How can a small protein grip a surface where oily and aromatic side chains lie among charges of both signs? It must cover the nonpolar parts without stranding a polar group or crowding its partner. That is the problem posed by this site on a bacteriophage T5 Orf172 DNA-binding domain-containing protein from Alphaproteobacteria.

The target, possibly one domain of that protein: MVAEYKKTWVSEPWIGNFGVKPIDPGYIYIFENDGKYKIGKSINPAARIKTAKTWLPDMNVVGIKPFWNVSRIERLLHVGMSISWYDREWFEPLDESYLDTMTGQFKEFYDEDINRNSVDFIYWYNSSGMAEFAIDLNYQKVSVKKFMRTESSRKKK

The starting binder, with 84 residues and three helices: SHREEFRRLMLEIKDAGRRLQAIDTEDNEGLIPVLRILISAITQAIQVIREAGDMPPGPEMIESLEELLDLYKEMLAVVERRAQ

Predicted structure:
Amino acid sequence: MVAEYKKTWVSEPWIGNFGVKPIDPGYIYIFENDGKYKIGKSINPAARIKTAKTWLPDMNVVGIKPFWNVSRIERLLHVGMSISWYDREWFEPLDESYLDTMTGQFKEFYDEDINRNSVDFIYWYNSSGMAEFAIDLNYQKVSVKKFMRTESSRKKK
Amino acid sequence: SHREEFRRLMLEIKDAGRRLQAIDTEDNEGLIPVLRILISAITQAIQVIREAGDMPPGPEMIESLEELLDLYKEMLAVVERRAQ
Repeated sequence: MVAEYKKTWVSEPWIGNFGVKPIDPGYIYIFENDGKYKIGKSINPAARIKTAKTWLPDMNVVGIKPFWNVSRIERLLHVGMSISWYDREWFEPLDESYLDTMTGQFKEFYDEDINRNSVDFIYWYNSSGMAEFAIDLNYQKVSVKKFMRTESSRKKK
Repeated sequence: SHREEFRRLMLEIKDAGRRLQAIDTEDNEGLIPVLRILISAITQAIQVIREAGDMPPGPEMIESLEELLDLYKEMLAVVERRAQ
């Protein structure tokens, strides 16, 4: 069913306590076709679905969820799914964990509560498999920096 | 394919990074070959992203990988000097 999508959102002050800024609102959508998942953003997802179904009539809509900072959210999702990258903005999940992320966990976001979604995304992204490589790369950077600090202390005898 | 090569390289970077962290920080002979694997794998991953051209987080991934690459090159230089 094509529903009217809200284009005006109201922020709640408490989201600032989690570092969420009430700017750049929109929808993250996830489409599925033939086991590949497209992750995109739109302020008008109904129009995006209509266009996509013209070319991909068997395409499924996995979910459409509102977020503040939607451009940043999309970028984080693309980075998190990069190991599963198939072609352009389409991803083929590497394993069952990535598949559950794209099909099960994303659907659990609220259809209309942009404020809760934006805060929940922070915790979800960091606890899901999507952040695995980003967290690992950052941990490797921290580890080398720690090595270099320790080595500098040795030389200051 | 670029996709398959990128996936292989990223998994190699993760695995070799974990191996590196398990090696005694004073074990120059153990550290050097793993650091060289990491530097080679990260260099190749950056090249694959550039050659692919259409990977969505390409510039962001390249920036992050280049930072890690520079750090590992600095670490290798220190470890090689200690081994002399």

All structures and outcomes here are computed rather than measured, so real binding may differ. Every substitution is in the binder, and each mutant is compared with the parent, the best design so far.

## Mutant 1

Problem: Leucine goes in place of His2, glycine in place of Pro57 and lysine in place of Tyr72. His2 has no lasting target contact, and loop residue Pro57 rests on the target's His78 and Val79. Tyr72, in helix 3, lies against the target's Gln140 and Val144, hydrogen-bonding to the glutamine. What happens?

Solution: Predicted affinity increases, and this mutant becomes the parent. Leu2 stays clear, Gly57 only grazes its neighbours, and Lys72 keeps the tyrosine's contacts. The binder's Pro56 gains the target's Phe91, while its Asp54 and Met55 lose some packing. The loop may settle more favourably, but no single substitution can be credited.

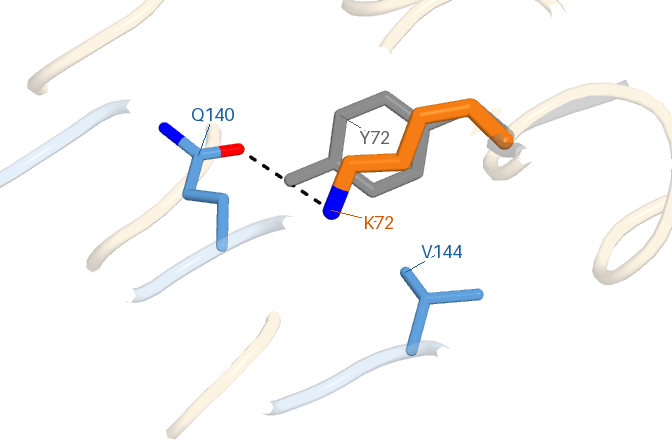
Lysine in place of Tyr72 beside the target's Gln140 and Val144, with the old side chain gray, the new one orange and target residues blue. These views use one predicted model apiece and draw its polar contacts as dashes; only those that persist from model to model count as bonds in the text.

## Mutant 2

Problem: Phe6, in helix 1, leans on the target's Ser82. What does tyrosine in its place do?

Solution: The substitution is predicted to be neutral, so the parent stays. Tyr6 keeps the packing and hydrogen-bonds to Ser82, but the binder's Gln21 loses its hydrogen bond to the target's Tyr139. Gains and losses may cancel.

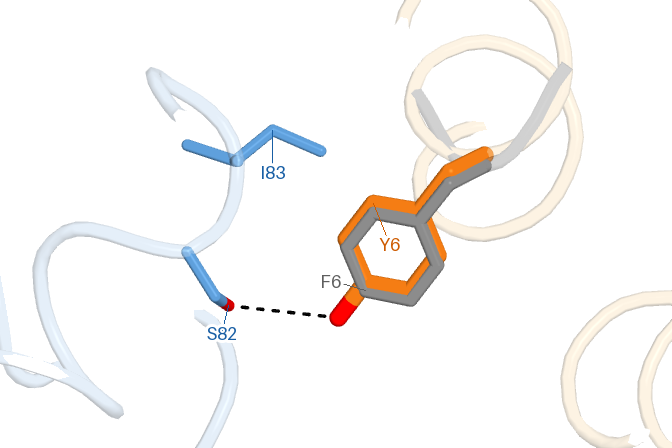
Tyrosine in place of Phe6, with the target's Ser82 and Ile83.

## Mutant 3

Problem: Serine goes in place of Pro56, phenylalanine in place of Leu65 and threonine in place of Leu71. Pro56 nestles among the target's His78, Trp85, Arg88, Glu89 and Phe91. Leu65 meets the target's Leu137, and Leu71 its Lys141, Val144 and Lys145. How does the mutant fare?

Solution: Computed binding goes down sharply, and no reliable complex emerges. Serine and threonine offer less nonpolar surface and phenylalanine needs more room, so any of them could be responsible.

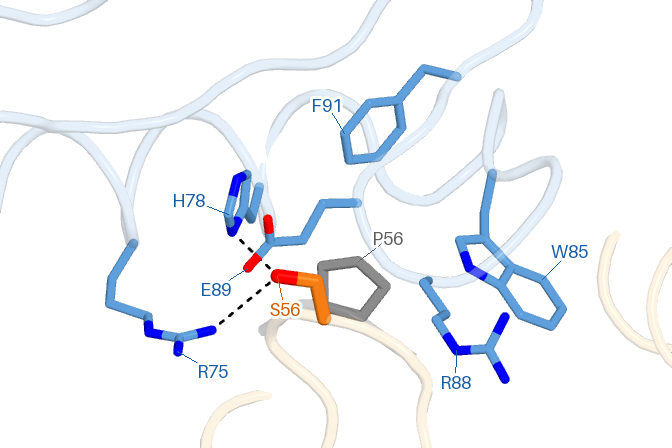
Serine in place of Pro56, with the target's Arg75, His78, Trp85, Arg88, Glu89 and Phe91.

## Mutant 4

Problem: Arginine goes in place of both Phe6 and Leu68, and proline in place of Arg81. Phe6 touches the target's Ser82, Leu68 its Gln140 and Lys141, and Arg81 nothing consistently. What follows?

Solution: The combination is predicted to be strongly deleterious, leaving the binder's placement uncertain. Arg68 would bring positive charge near the target's Lys141, and proline could disrupt helix 3, but their effects cannot be separated from that of Arg6.

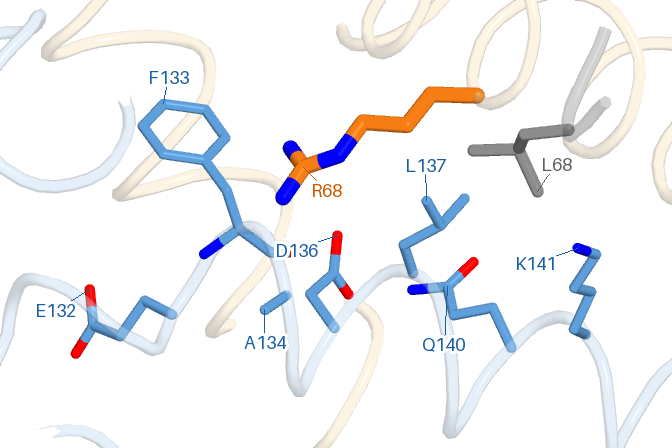
Arginine in place of Leu68, with target residues including Leu137, Gln140 and Lys141.

## Mutant 5

Problem: Helix 3 takes methionine in place of Glu60, valine in place of Met61 and tyrosine in place of Lys72. Glu60 forms a salt bridge with the target's Arg75, Met61 touches its Val79 and Ser82, and Lys72 its Gln140 and Val144. Which way does computed binding move?

Solution: It goes down, and the parent stays. Met60 lies against Arg75 and Val79 but cannot pair charges, Val61 reaches only Val79, and Tyr72 keeps the lysine's contacts. The lost salt bridge is one possible cause among several.

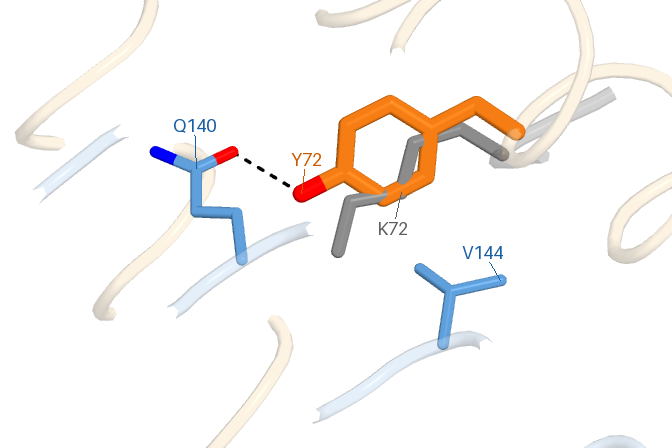
Tyrosine in place of Lys72, with the target's Gln140 and Val144.

## Mutant 6

Problem: Leu68 sits against the target's Gln140 and Lys141. What is the effect of phenylalanine in its place?

Solution: Predicted affinity decreases greatly, with no dependable binding arrangement. Both side chains are hydrophobic, so shape is the likely issue: a rigid ring may not fit where leucine does.

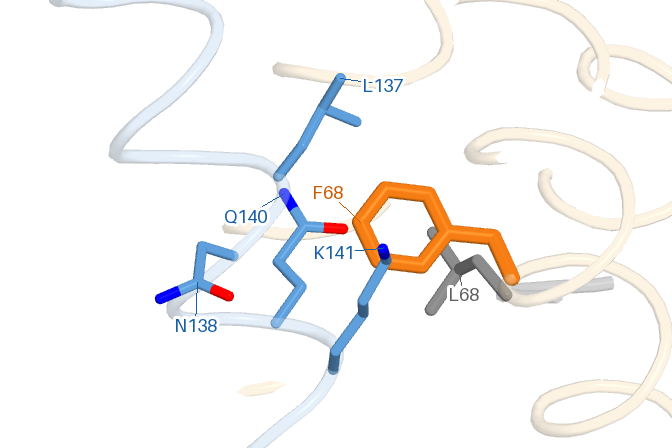
Phenylalanine in place of Leu68, with the target's Leu137, Asn138, Gln140 and Lys141.

## Mutant 7

Problem: Pro56 is surrounded by the target's His78, Trp85, Arg88, Glu89 and Phe91. What comes of tryptophan in its place?

Solution: Computed binding goes down steeply. Trp56 leaves all those partners and rests on the target's Ser82. The pocket seems to suit a compact ring, and proline may also hold the loop in shape.

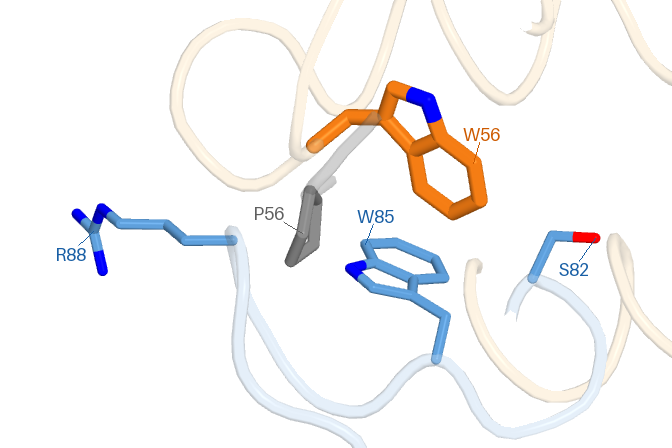
Tryptophan in place of Pro56, with the old binder laid onto the new pose beside the target's Ser82, Trp85 and Arg88.

## Mutant 8

Problem: Lys14, in helix 1, runs along the target's Glu132, Phe133 and Asp136, forming a salt bridge with Glu132. How does asparagine in its place compare?

Solution: This substitution is predicted to be highly deleterious. Asn14 still touches Phe133 and Asp136 but loses Glu132. The acidic patch probably needs lysine's reach and positive charge.

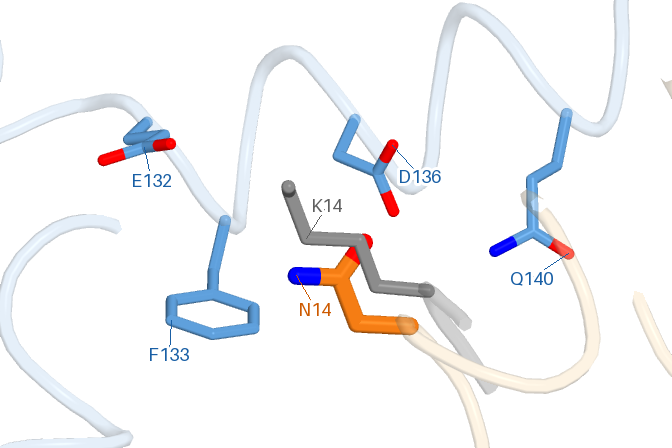
Asparagine in place of Lys14, with the target's Glu132, Phe133, Asp136 and Gln140.

## Mutant 9

Problem: Met61, early in helix 3, contacts the target's Val79 and Ser82. What does isoleucine in its place do?

Solution: The substitution is predicted to be beneficial, and the mutant becomes the parent. Ile61 keeps Val79 and gives up Ser82, so the contacts do not explain the gain. A less flexible side chain may cost less to fix in position.

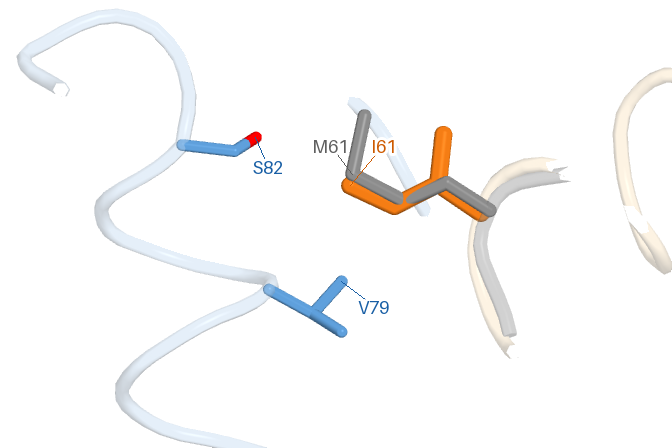
Isoleucine in place of Met61, with the target's Val79 and Ser82.

## Mutant 10

Problem: Gly17, in helix 1, only brushes the target's Gln140. What happens with serine in its place?

Solution: A large decrease in predicted affinity follows. Ser17 presses on Gln140, while the backbone of the binder's Ile13 loses its hydrogen bond to that glutamine and the binder's Leu11 leaves the target's Phe133. Even a small side chain apparently crowds this close approach.

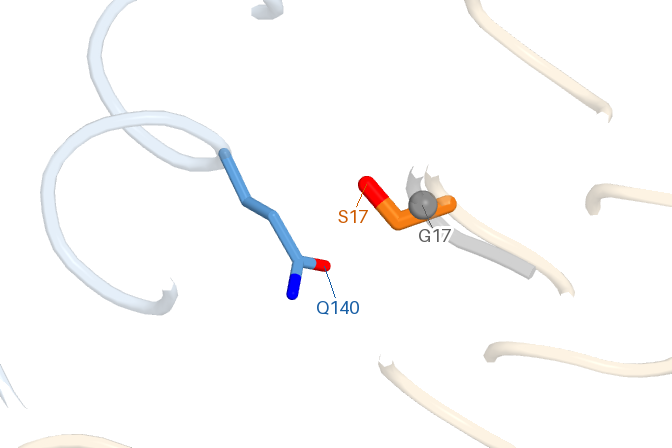
Serine in place of Gly17, with the target's Gln140.

## Mutant 11

Problem: The parent now carries Ile61, and its Leu68 still meets the target's Gln140 and Lys141. How does phenylalanine in place of Leu68 fare here?

Solution: Again computed binding goes down sharply. Phe68 touches the target's Leu137 and Lys141 but not Gln140. Helix 1 loses its backbone hydrogen bond to Gln140 and some packing on the target's Phe133, suggesting that the ring unsettles the wider interface.

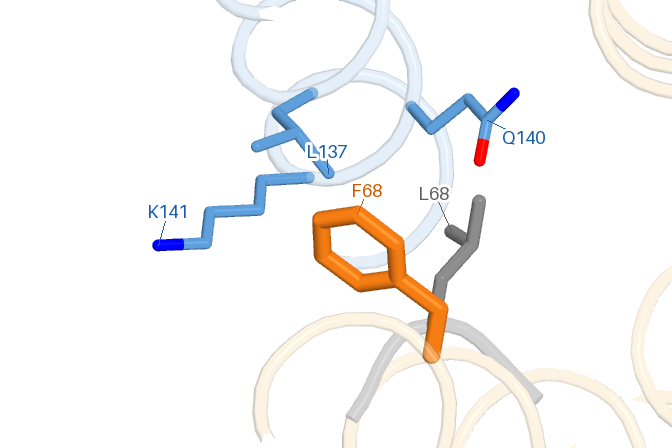
Phenylalanine in place of Leu68, with the target's Leu137, Gln140 and Lys141.

## Mutant 12

Problem: Loop residue Glu26 forms a salt bridge with the target's Arg154. What results from leucine in its place?

Solution: Predicted affinity is essentially unchanged, and the parent is kept. Leu26 hardly reaches Arg154. The bridge probably contributes little, as is common where water competes for both charges.

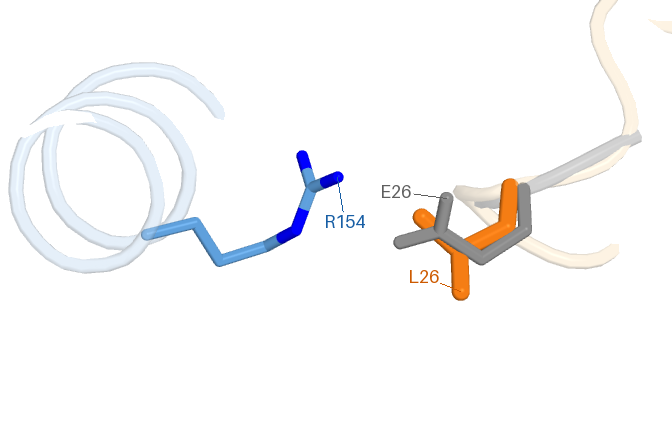
Leucine in place of Glu26, with the target's Arg154.

## Mutant 13

Problem: Asparagine goes in place of Phe6, arginine in place of Met10 and lysine in place of Arg82. Phe6 touches the target's Ser82, and Met10 its Ile83 and Phe133. The binder's Arg82 lies on the target's Phe147 and pairs with its Glu151, close to its like-charged Arg154. What is the outcome?

Solution: Together they are predicted to be severely deleterious, and no trustworthy complex forms. Putting charge against the oily Ile83 and Phe133 is a plausible cause, though the other substitutions may contribute.

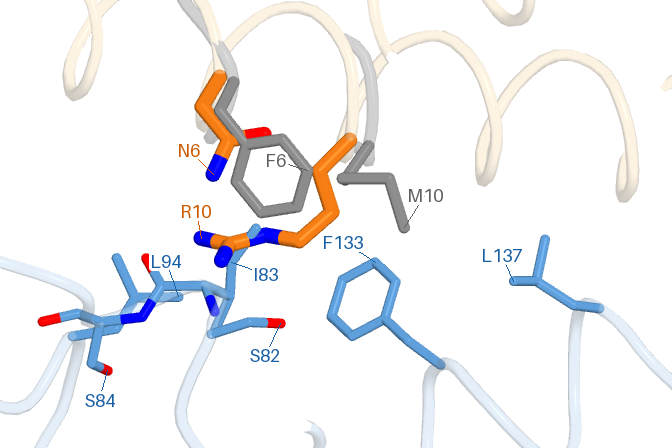
Arginine in place of Met10 and asparagine in place of Phe6, laid onto the earlier design's pose, with target residues including Ser82, Ile83 and Phe133.

## Mutant 14

Problem: Glu74, in helix 3, makes only glancing contact with the target's Met148. What does phenylalanine in its place do?

Solution: Computed binding goes down. Phe74 does settle against Met148, so the contacts leave the decline unexplained. Perhaps a charged residue better suits this position.

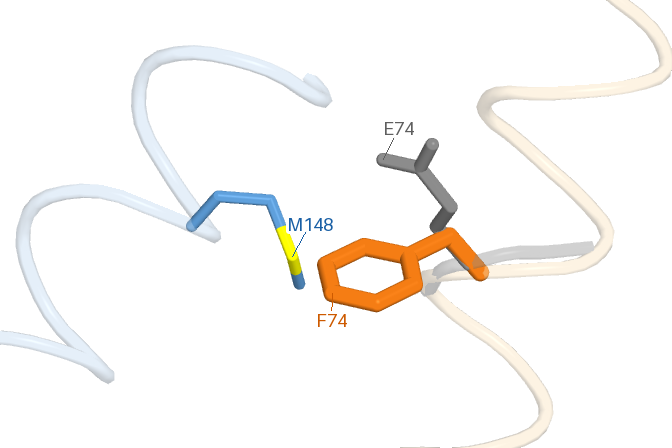
Phenylalanine in place of Glu74, with the target's Met148.

## Mutant 15

Problem: Isoleucine goes in place of Met55, histidine in place of Gly57 and methionine in place of Ile61. Met55 rests on the target's Trp85, Gly57 skims its His78 and Val79, and Ile61 meets Val79. Where does this leave the design?

Solution: Predicted affinity decreases greatly. Ile55 keeps Trp85, and His57 contacts the target's Arg75 and hydrogen-bonds to His78. Met61 loses Val79, however, and the binder's Pro56 loses the target's Phe91. Undoing mutant 9 probably costs something, and histidine may displace the loop.

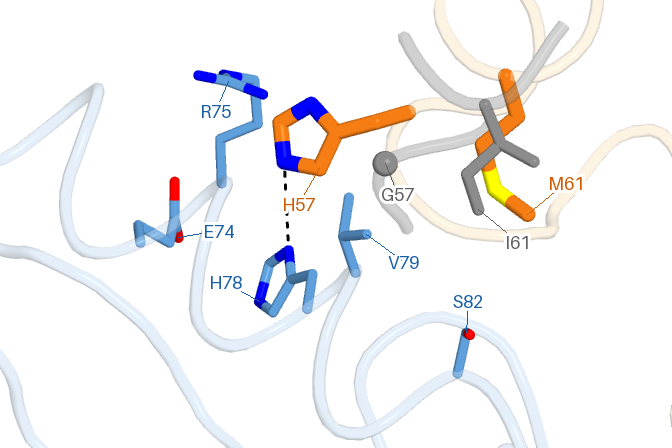
Histidine in place of Gly57 and methionine in place of Ile61, with the target's Glu74, Arg75, His78, Val79 and Ser82.

## What the target wants

The best design is mutant 9, carrying Leu2, Gly57, Ile61 and Lys72. Its modelled interface is confident, and its predicted binding is far better than the starting binder's.

Its sequence: SLREEFRRLMLEIKDAGRRLQAIDTEDNEGLIPVLRILISAITQAIQVIREAGDMPGGPEIIESLEELLDLKKEMLAVVERRAQ

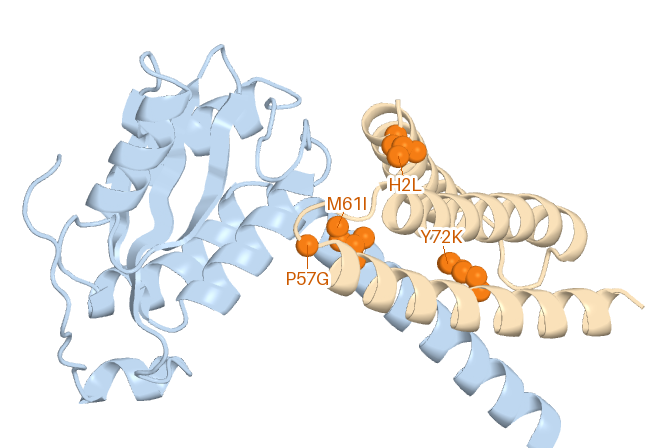
The whole final complex, with the target pale blue, the binder pale orange and side chains that differ from the start as orange spheres.

The predictions favor a close fit around the target's Gln140: leucine at binder position 68, glycine at 17, and room for the hydrogen bond from Ile13's backbone. They also favor a long, positive side chain at 14 for the target's Glu132, compact proline at 56 beside its Trp85, and isoleucine over methionine at 61 against its Val79.

Nonpolar packing by the binder's Met10, Leu65, Leu71, Met75 and Val78 looks worth keeping, though none is tested alone. Position 6 accepts phenylalanine or tyrosine, and the salt bridge at 26 seems dispensable.

The predictions argue against added bulk at 17, 56 and 68, a short neutral residue at 14, and phenylalanine at 74. A new contact is not enough if it disturbs the fit around it.